Side-chain swaps in a nanobody against a DUF503 protein

The starting design is a 120-residue nanobody that the calculation cannot place with confidence on its target, a DUF503 domain-containing protein from Anaerobium acetethylicum. All structures and effects described here are predictions from a model, and none has been checked by experiment.

Target sequence: MVTGTAKITMYAPWVHSLKEKRMIVKSVCAKVRNKFNVSISEVEEQDTHQSIVLGLACVTGDAAFADRVIDHVLNFIEEITEAEIVDVKRELL

Starting nanobody: QVQLQESGGGLVQAGGSLRLSCAASGSSDRIKTTGWYRQAPGKEREQVAGIDRFGETGYADSVKGRFTISRDNDTVYLQMNSLKPEDTAVYYCAASRKIHLFLYDEMDYWGQGTQVTVSS

Structure prediction before any mutation:
């Protein structure tokens, strides 16, 4: 059993309220969950309006597959939102 | 457009080391991933190592612990230690406008290649 994880830090400079930020977070997470068999949620910086930190996890029997899923999710996030990915920390467990 | 220029290949005895360099020129500000690939005669091209714009790296199992990918500004390096005859191949630098370390067929730009030959 392999667990692929990623912590994805994003920046949305046009966001001026927590309500506006939370709409972006909900939209991104819902779209990712619709397309991929992964767990994803905001895990840090919940009380700031321009910073978004998402945690991503997938479970598989194949380490190479977990790595490819993470790559696909990162590219999908860049396609579906204007928020900029500014850091990624990833690990297989 | 992006141009990639490899350097540092050559002939080395088994157990030796080489350092490959890949210099990017042109519109390289949109590059998010750079990788090294290799192709031995009669074999398919395979990924060796990758590095993204965040500094995350990935390696093929066959080179883990022996090869190190790194980046300094517009130049990506592959330090190859403990070389084996099986590492003999043409080594290609490749770059992508996407964030990925492990999507083998998604590279947008390729260099011409540099020959690495490891003698027994």
């Amino acid at each position: 059993m392999v667990t692929g994880t990623a912590k994805i830090t994003m920046y949305a400079p046009w966001v001026h309220s927590l309500k506006e930020k939370r709409m972006i977070v909900k939209s991104v997470c819902a779209k990712v969950r619709n397309k991929f068999n992964v767990s994803i949620s905001e895990v840090e910086e919940q009380d700031t309006h321009q910073s978004i930190v998402l945690g991503l996890a997938c479970v598989t029997g194949d380490a190479a597959f977990a790595d490819r899923v993470i790559d696909h999710v990162l590219n999908f996030i860049e396609e579906i939102t204007e928020a900029e990915i500014v850091d990624v920390k990833r690990e297989l467990l | 457009q992006v141009q990639l220029q490899e350097s540092g290949g050559g002939l080395v005895q088994a157990g030796g080391s080489l350092r490959l360099s890949c210099a990017a020129s042109g519109s390289s500000d949109r590059i998010k991933t750079t990788g090294w690939y290799r192709q031995a005669p009669g074999k398919e091209r395979e990924q060796v190592a990758g590095i993204d714009r965040f500094g995350e790296t990935g390696y093929a199992d066959s080179v883990k612990g022996r090869f190190t990918i790194s980046r300094d500004n517009d130049t990506v390096y592959l330090q190859m230690n403990s070389l084996k005859p099986e590492d003999t191949a043409v080594y290609y630098c490749a770059a992508s406008r996407k964030i990925h370390l492990f999507l083998y067929d998604e590279m947008d730009y390729w260099g011409q290649g540099t020959q690495v030959t490891v003698s027994s």

Residues are numbered sequentially along each chain, without an antibody numbering scheme, and belong to the nanobody unless assigned to the target. Each mutant is made from, and compared with, the parent sequence, meaning the best design up to that point.

1. E56S/I99F ranks higher than the starting design and becomes the parent sequence. The nanobody now has a defined position. Ser56 in CDR2 rests against Arg90 on a target strand, while Phe99 in CDR3 lies against the target's helical Leu74 and Asn75, making a backbone hydrogen bond to the latter. An aromatic ring offers a broad nonpolar face that plausibly suits the leucine, although this mutant cannot separate the effects of the two swaps.

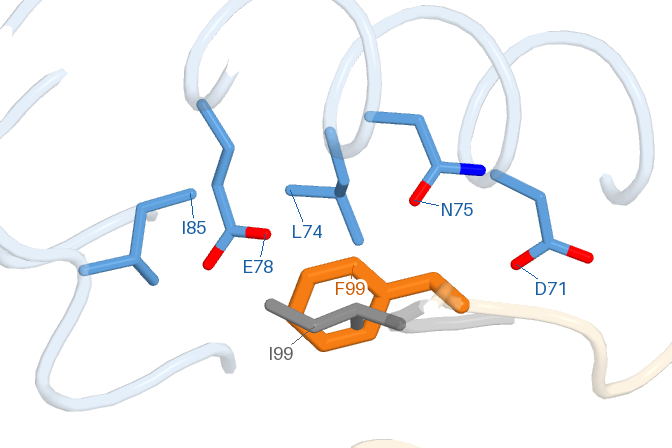
The I99F swap near target Asp71, Leu74, Asn75, Glu78 and Ile85, with the old side chain in gray, the new one in orange and target residues in blue. These views use one predicted model apiece and draw its polar contacts as dashes; some don't hold up in repeat predictions, and the text doesn't count them.

2. With D29S/K32R/L101R/Y104E, predicted affinity increases, and all four swaps are carried forward. Arg32 in CDR1 preserves the salt bridge that lysine made to target Glu78. Arg101 in CDR3 keeps leucine's backbone hydrogen bond to target Asp71 and adds a salt bridge to target Asp67, though it also approaches the target's positive Arg90. Positions 29 and 104 make no lasting contact before or after.

Elsewhere, Phe102 and Leu103 lose their contacts with the target helix, and Phe99 extends its packing to target Asp71. Asp52 in CDR2 forms a salt bridge with target Arg90, at the cost of lying near the like-charged target Asp71. Better charge pairing is a reasonable interpretation, but no single swap can take the credit.

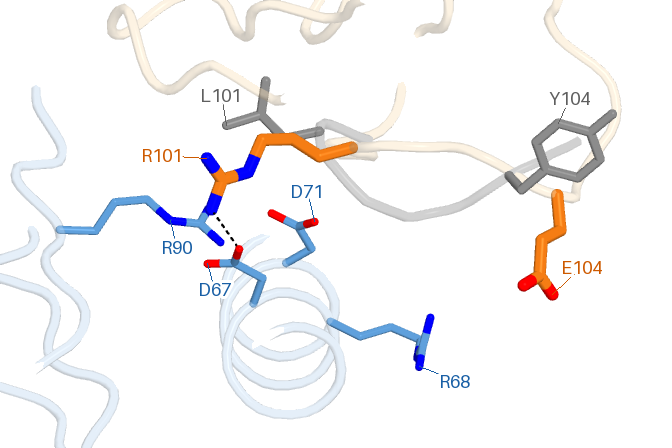
L101R and Y104E, shown with target Asp67, Arg68, Asp71 and Arg90.

3. R32L/D52T/S56W/F99W is strongly disfavored by the calculation and is discarded. The complex no longer has a reliable arrangement. Leucine and threonine lack the charges that paired with target Glu78 and Arg90, and the two tryptophans add bulk where Ser56 and Phe99 already touched the target. Lost attraction, crowding or both could be responsible.

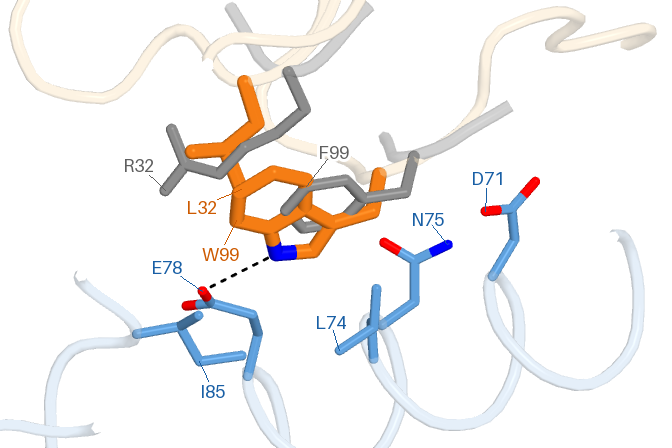
F99W and R32L beside target Asp71, Leu74, Asn75, Glu78 and Ile85.

4. The predicted effect of S56E/S96G is negative, so the parent sequence stays. Glu56 lies against target Arg90, as serine did, without forming a salt bridge, and position 96 in CDR3 has no stable contact in either form. Arg53 gains a salt bridge to target Glu84, but Asp52 loses its bridge to target Arg90. The exchange may be a poor one, or glycine may loosen the loop.

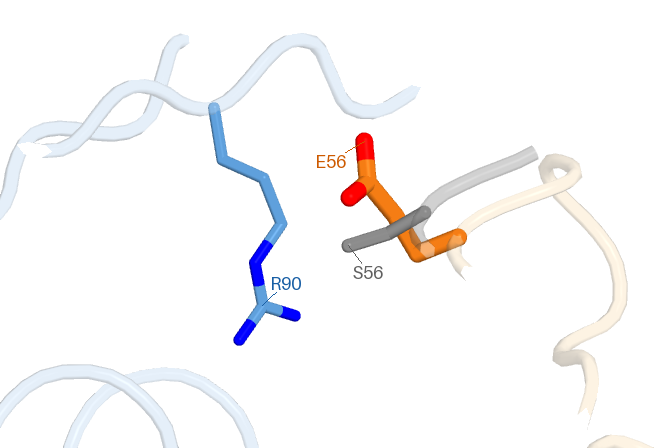
S56E next to target Arg90.

5. L103R ranks about level with the parent sequence and is not retained. Neither leucine nor arginine holds a contact with the target at this CDR3 position. Even a change from nonpolar to charged can matter little when the side chain is not engaged at the interface.

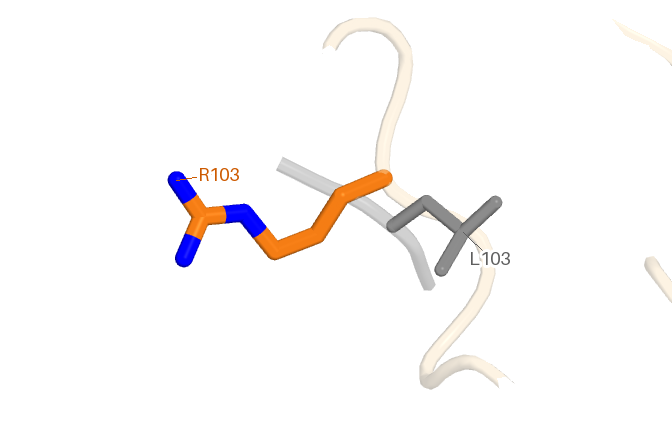
L103R, with no target residue close enough to be drawn.

6. F99N is expected to be a much weaker binder and is rejected. Phe99 lay across target Asp71, Leu74 and Asn75, whereas with asparagine the model cannot settle on a binding position. Asparagine can still make a backbone hydrogen bond in principle, but it is smaller and polar. This single swap therefore points to the ring's nonpolar surface as an anchor for the interface.

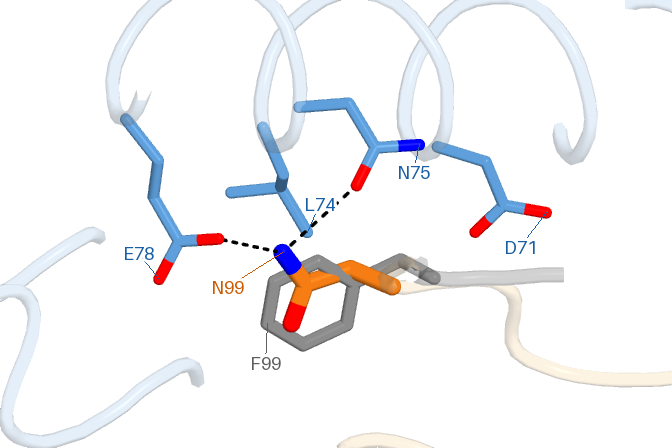
F99N among target Asp71, Leu74, Asn75 and Glu78.

7. R30S leaves predicted affinity essentially unchanged, and the parent sequence is kept. Arg30 in CDR1 has no persistent partner on the target, and serine finds none. The acidic residues at the binding site evidently do not make every nearby arginine useful.

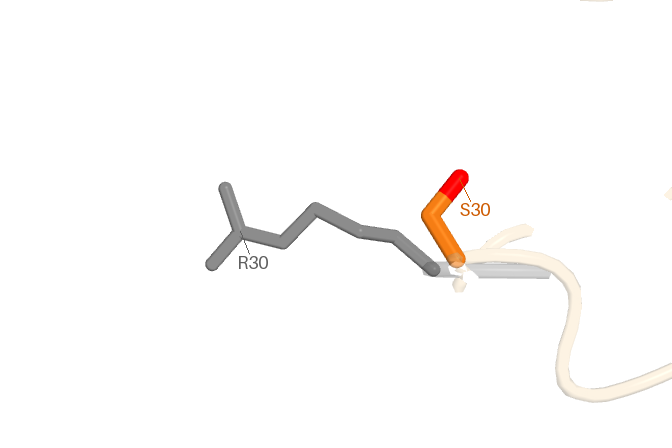
R30S, with no target residue within drawing range.

8. For F54Y/S56V, predicted affinity decreases sharply, and neither swap is kept. In the parent sequence, Phe54 in CDR2 covers a target strand from Ile85 through Val86 and Asp87 to Val88, while Ser56 touches target Arg90. The mutant has no dependable placement. Tyrosine adds a hydroxyl beside a largely nonpolar patch and valine puts a branched side chain in place of a small polar one; either could disturb the fit.

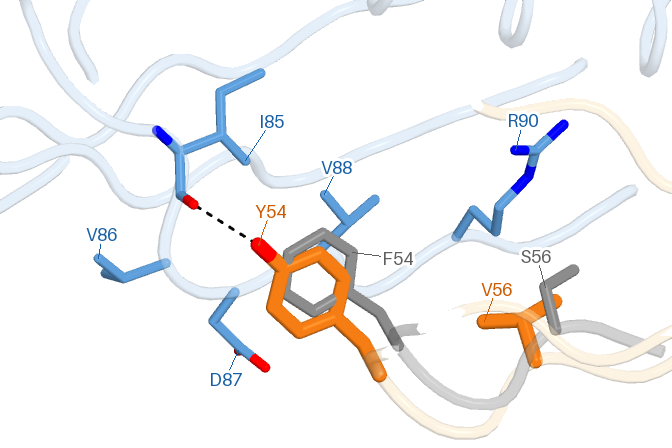
F54Y and S56V alongside target Ile85, Val86, Asp87, Val88 and Arg90.

9. D52L/R101P ranks far lower and is set aside. Leu52 only grazes target Asp71 and Arg90, and Pro101 only grazes target Asp71. The salt bridges from both positions disappear, along with the backbone hydrogen bond from 101 and the contact between Ser56 and target Arg90. Proline also restricts the loop and has no backbone NH to donate. Removing two like-charge encounters apparently cannot make up for these losses.

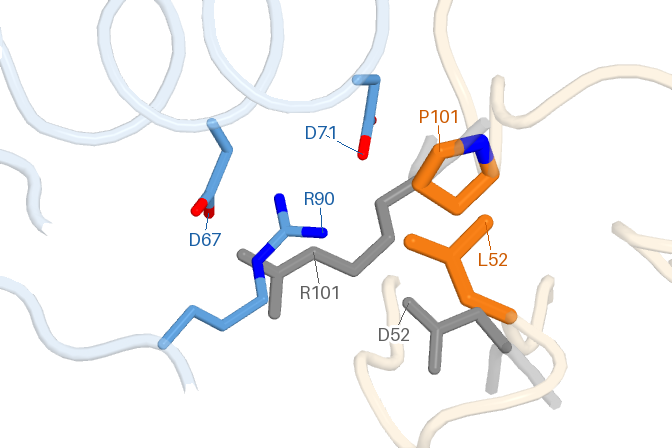
R101P and D52L with target Asp67, Asp71 and Arg90.

10. R32M has a large negative predicted effect and is not adopted. Methionine is long and flexible but uncharged, and it merely brushes target Glu78 where arginine formed a salt bridge. Phe99 gains contact with target Val88, while Asp52 loses both its bridge to target Arg90 and its proximity to target Asp71. The charge pair in CDR1 seems to help position the other loops.

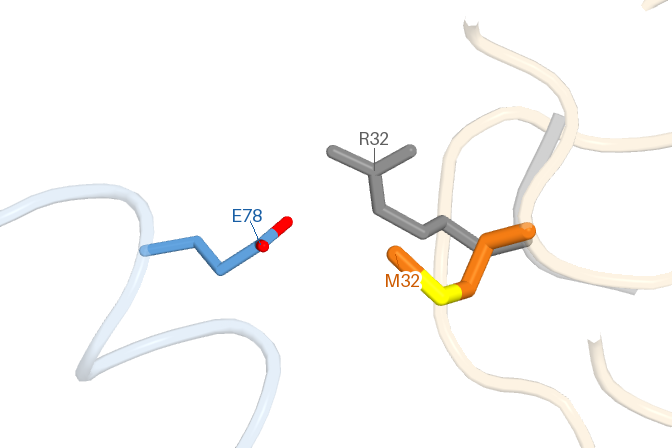
R32M beside target Glu78.

11. S56E alone is disfavored by the calculation, so serine remains. Glutamate again touches target Arg90 without making the salt bridge that their charges might suggest. Asp52 no longer lies close to target Asp71, which should if anything help, so the contacts do not explain the decline. The result does show that this swap is unfavorable without S96G, and it suggests that the reverse swap contributed to the first mutant's gain.

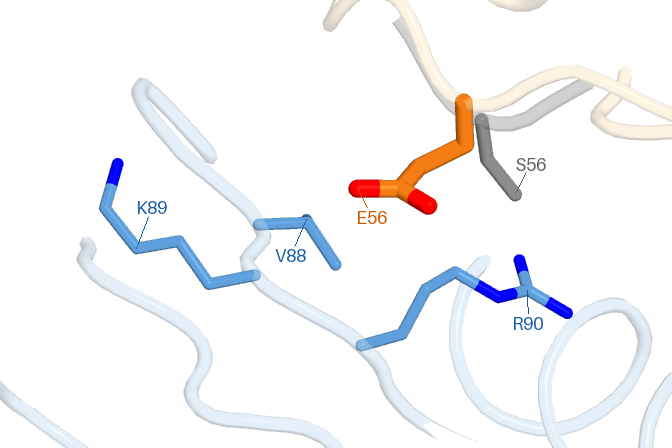
S56E near target Val88, Lys89 and Arg90.

12. F54Y/F99E/H100Y/E104G is expected to be a far weaker binder and is dropped. No trustworthy pose emerges. Of the CDR3 residues replaced, His100 only skimmed target Asp71 and Glu104 had no regular contact, but Phe99 was closely engaged. Glutamate there would bring a negative charge against target Leu74 and near target Asp71. This is a likely cause, although the ring on the target strand changes too.

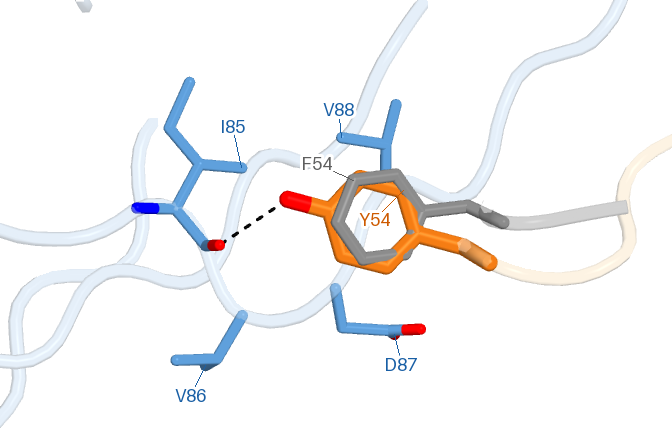
F54Y against target Ile85, Val86, Asp87 and Val88.

13. R32H ranks much lower, and arginine is retained. Histidine touches target Glu78 and hydrogen-bonds to it, but the salt bridge is gone. As with methionine, Asp52 loses its bridge to target Arg90 and its closeness to target Asp71; Arg101 now packs against target Arg90. Histidine is shorter and mostly neutral at physiological pH, so the two single swaps together suggest that position 32 needs a full positive charge with enough reach.

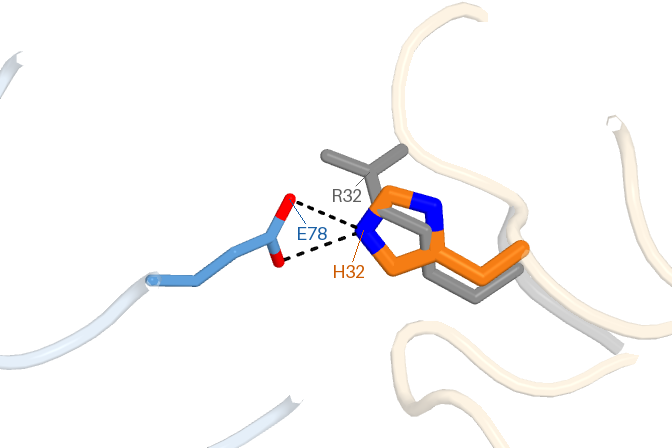
R32H next to target Glu78.

14. With F99M/R101Y, predicted affinity decreases greatly, and the parent sequence stands. The nanobody's location becomes uncertain. Methionine is nonpolar but lacks the flat ring that covered target Leu74 and its neighbors, and tyrosine cannot reproduce the salt bridge from Arg101 to target Asp67. Their separate costs are unknown.

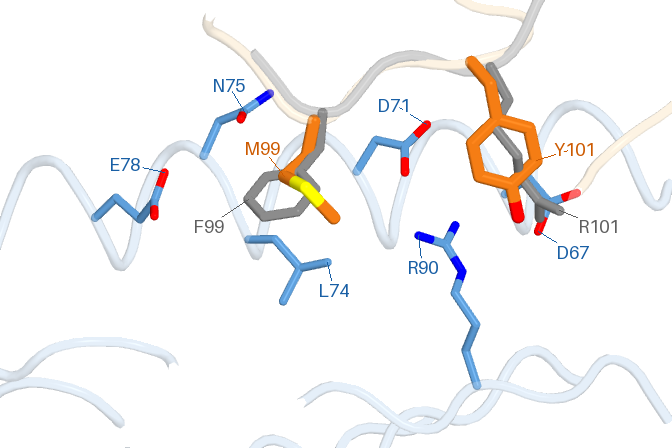
F99M and R101Y with target Asp67, Asp71, Leu74, Asn75, Glu78 and Arg90.

15. T33V is favored by the calculation and becomes the parent sequence. Neither residue at this CDR1 position maintains a contact with the target, but Arg101 gains a salt bridge to target Asp71. Valine keeps threonine's branched shape while replacing a hydroxyl with a methyl group. It may improve packing within the nanobody and so adjust the binding loops indirectly.

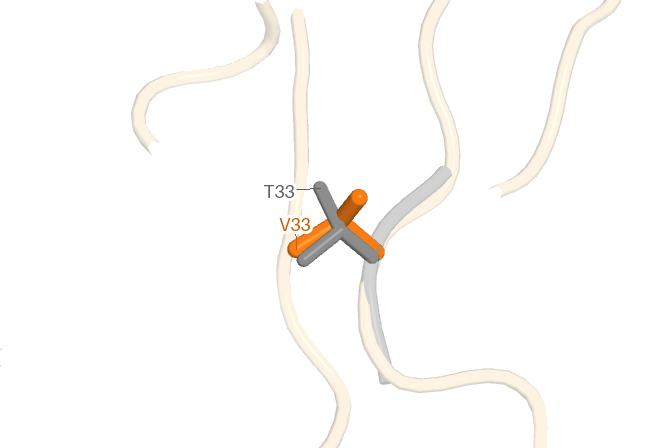
T33V, with no target residue near enough to appear.

16. The predicted effect of R53K is positive, and this swap joins the parent sequence. The positive charge between Asp52 and Phe54 is conserved, and neither arginine nor lysine engages the target consistently. The contacts offer no explanation for the gain.

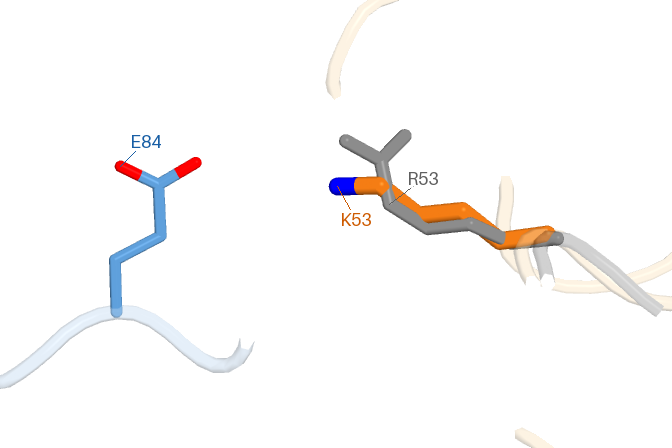
R53K in the vicinity of target Glu84.

17. R97L is expected to be a stronger binder and is carried forward. Position 97 in CDR3 has no sustained target contact with either side chain, yet the packing of Ser56 on target Arg90 is recovered, having lapsed in the parent sequence. Replacing a charged residue with a nonpolar one may alter how the loops settle together, though that remains an inference.

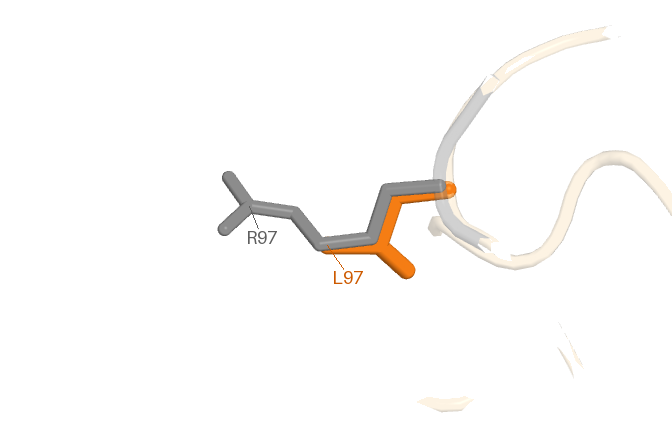
R97L, with no target residue in range of the close-up.

18. F54Y/F99N is heavily disfavored by the calculation and is not kept. Tyr54 covers the same target stretch, Ile85 to Val88, as phenylalanine. Asn99 still touches target Asp71 and Leu74 and keeps the backbone hydrogen bond to target Asn75, exchanging packing on that residue for another hydrogen bond. Ser56 leaves target Arg90, and Asp52 moves away from target Asp71. Similar contacts thus need not mean similar predicted affinity. Given the earlier result for F99N alone, loss of that ring could suffice; F54Y is never tested by itself.

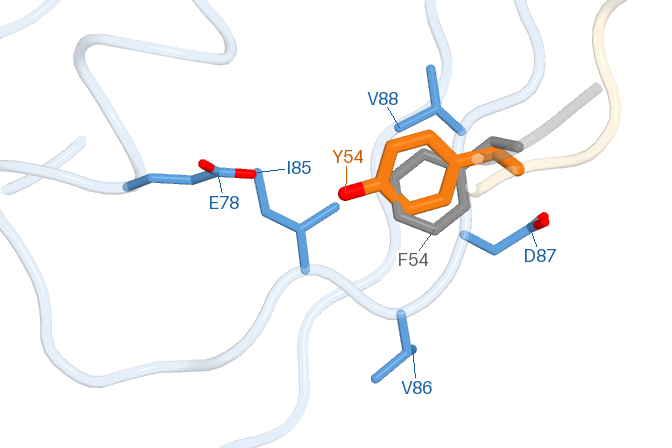
F54Y with target Glu78, Ile85, Val86, Asp87 and Val88.

The best design overall is mutant 17, which carries D29S/K32R/T33V/R53K/E56S/R97L/I99F/L101R/Y104E. It ranks far higher than the starting design, and its interface is predicted with confidence.

Final nanobody: QVQLQESGGGLVQAGGSLRLSCAASGSSSRIRVTGWYRQAPGKEREQVAGIDKFGSTGYADSVKGRFTISRDNDTVYLQMNSLKPEDTAVYYCAASLKFHRFLEDEMDYWGQGTQVTVSS

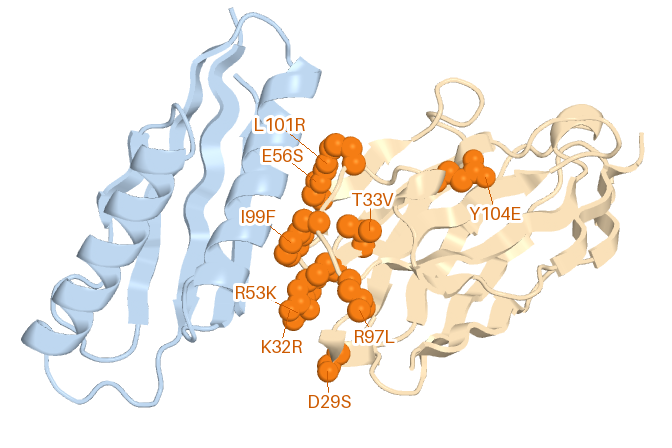
The whole final complex, with the target in pale blue, the nanobody in pale orange and side chains that differ from the start as orange spheres.

For this target, the predictions favor two aromatic contacts surrounded by complementary charges. Phe99 covers the target's helical Asp71, Leu74 and Asn75, with a backbone hydrogen bond to Asn75, while Phe54 covers the target strand from Ile85 to Val88. Long, positive side chains suit the acidic helical surface. In the final model, Arg32 pairs with target Glu78, Lys98 pairs with target Glu79 and touches target Asn75, and Arg101 pairs with target Asp71 and touches target Asp67. Target Arg90 is met by the negative Asp52 and the small, neutral Ser56.

The clearest changes to avoid, according to single swaps, are asparagine at 99, methionine or histidine at 32, and glutamate at 56. Replacements at 52, 54 and 101 rank lower only in combinations, and Lys98 is never varied, so those requirements are less certain. Positions 30 and 103 tolerate the swaps tried. Beyond the direct contacts, the predictions favor Val33, Lys53 and Leu97, which appear to support the interface without holding the target themselves.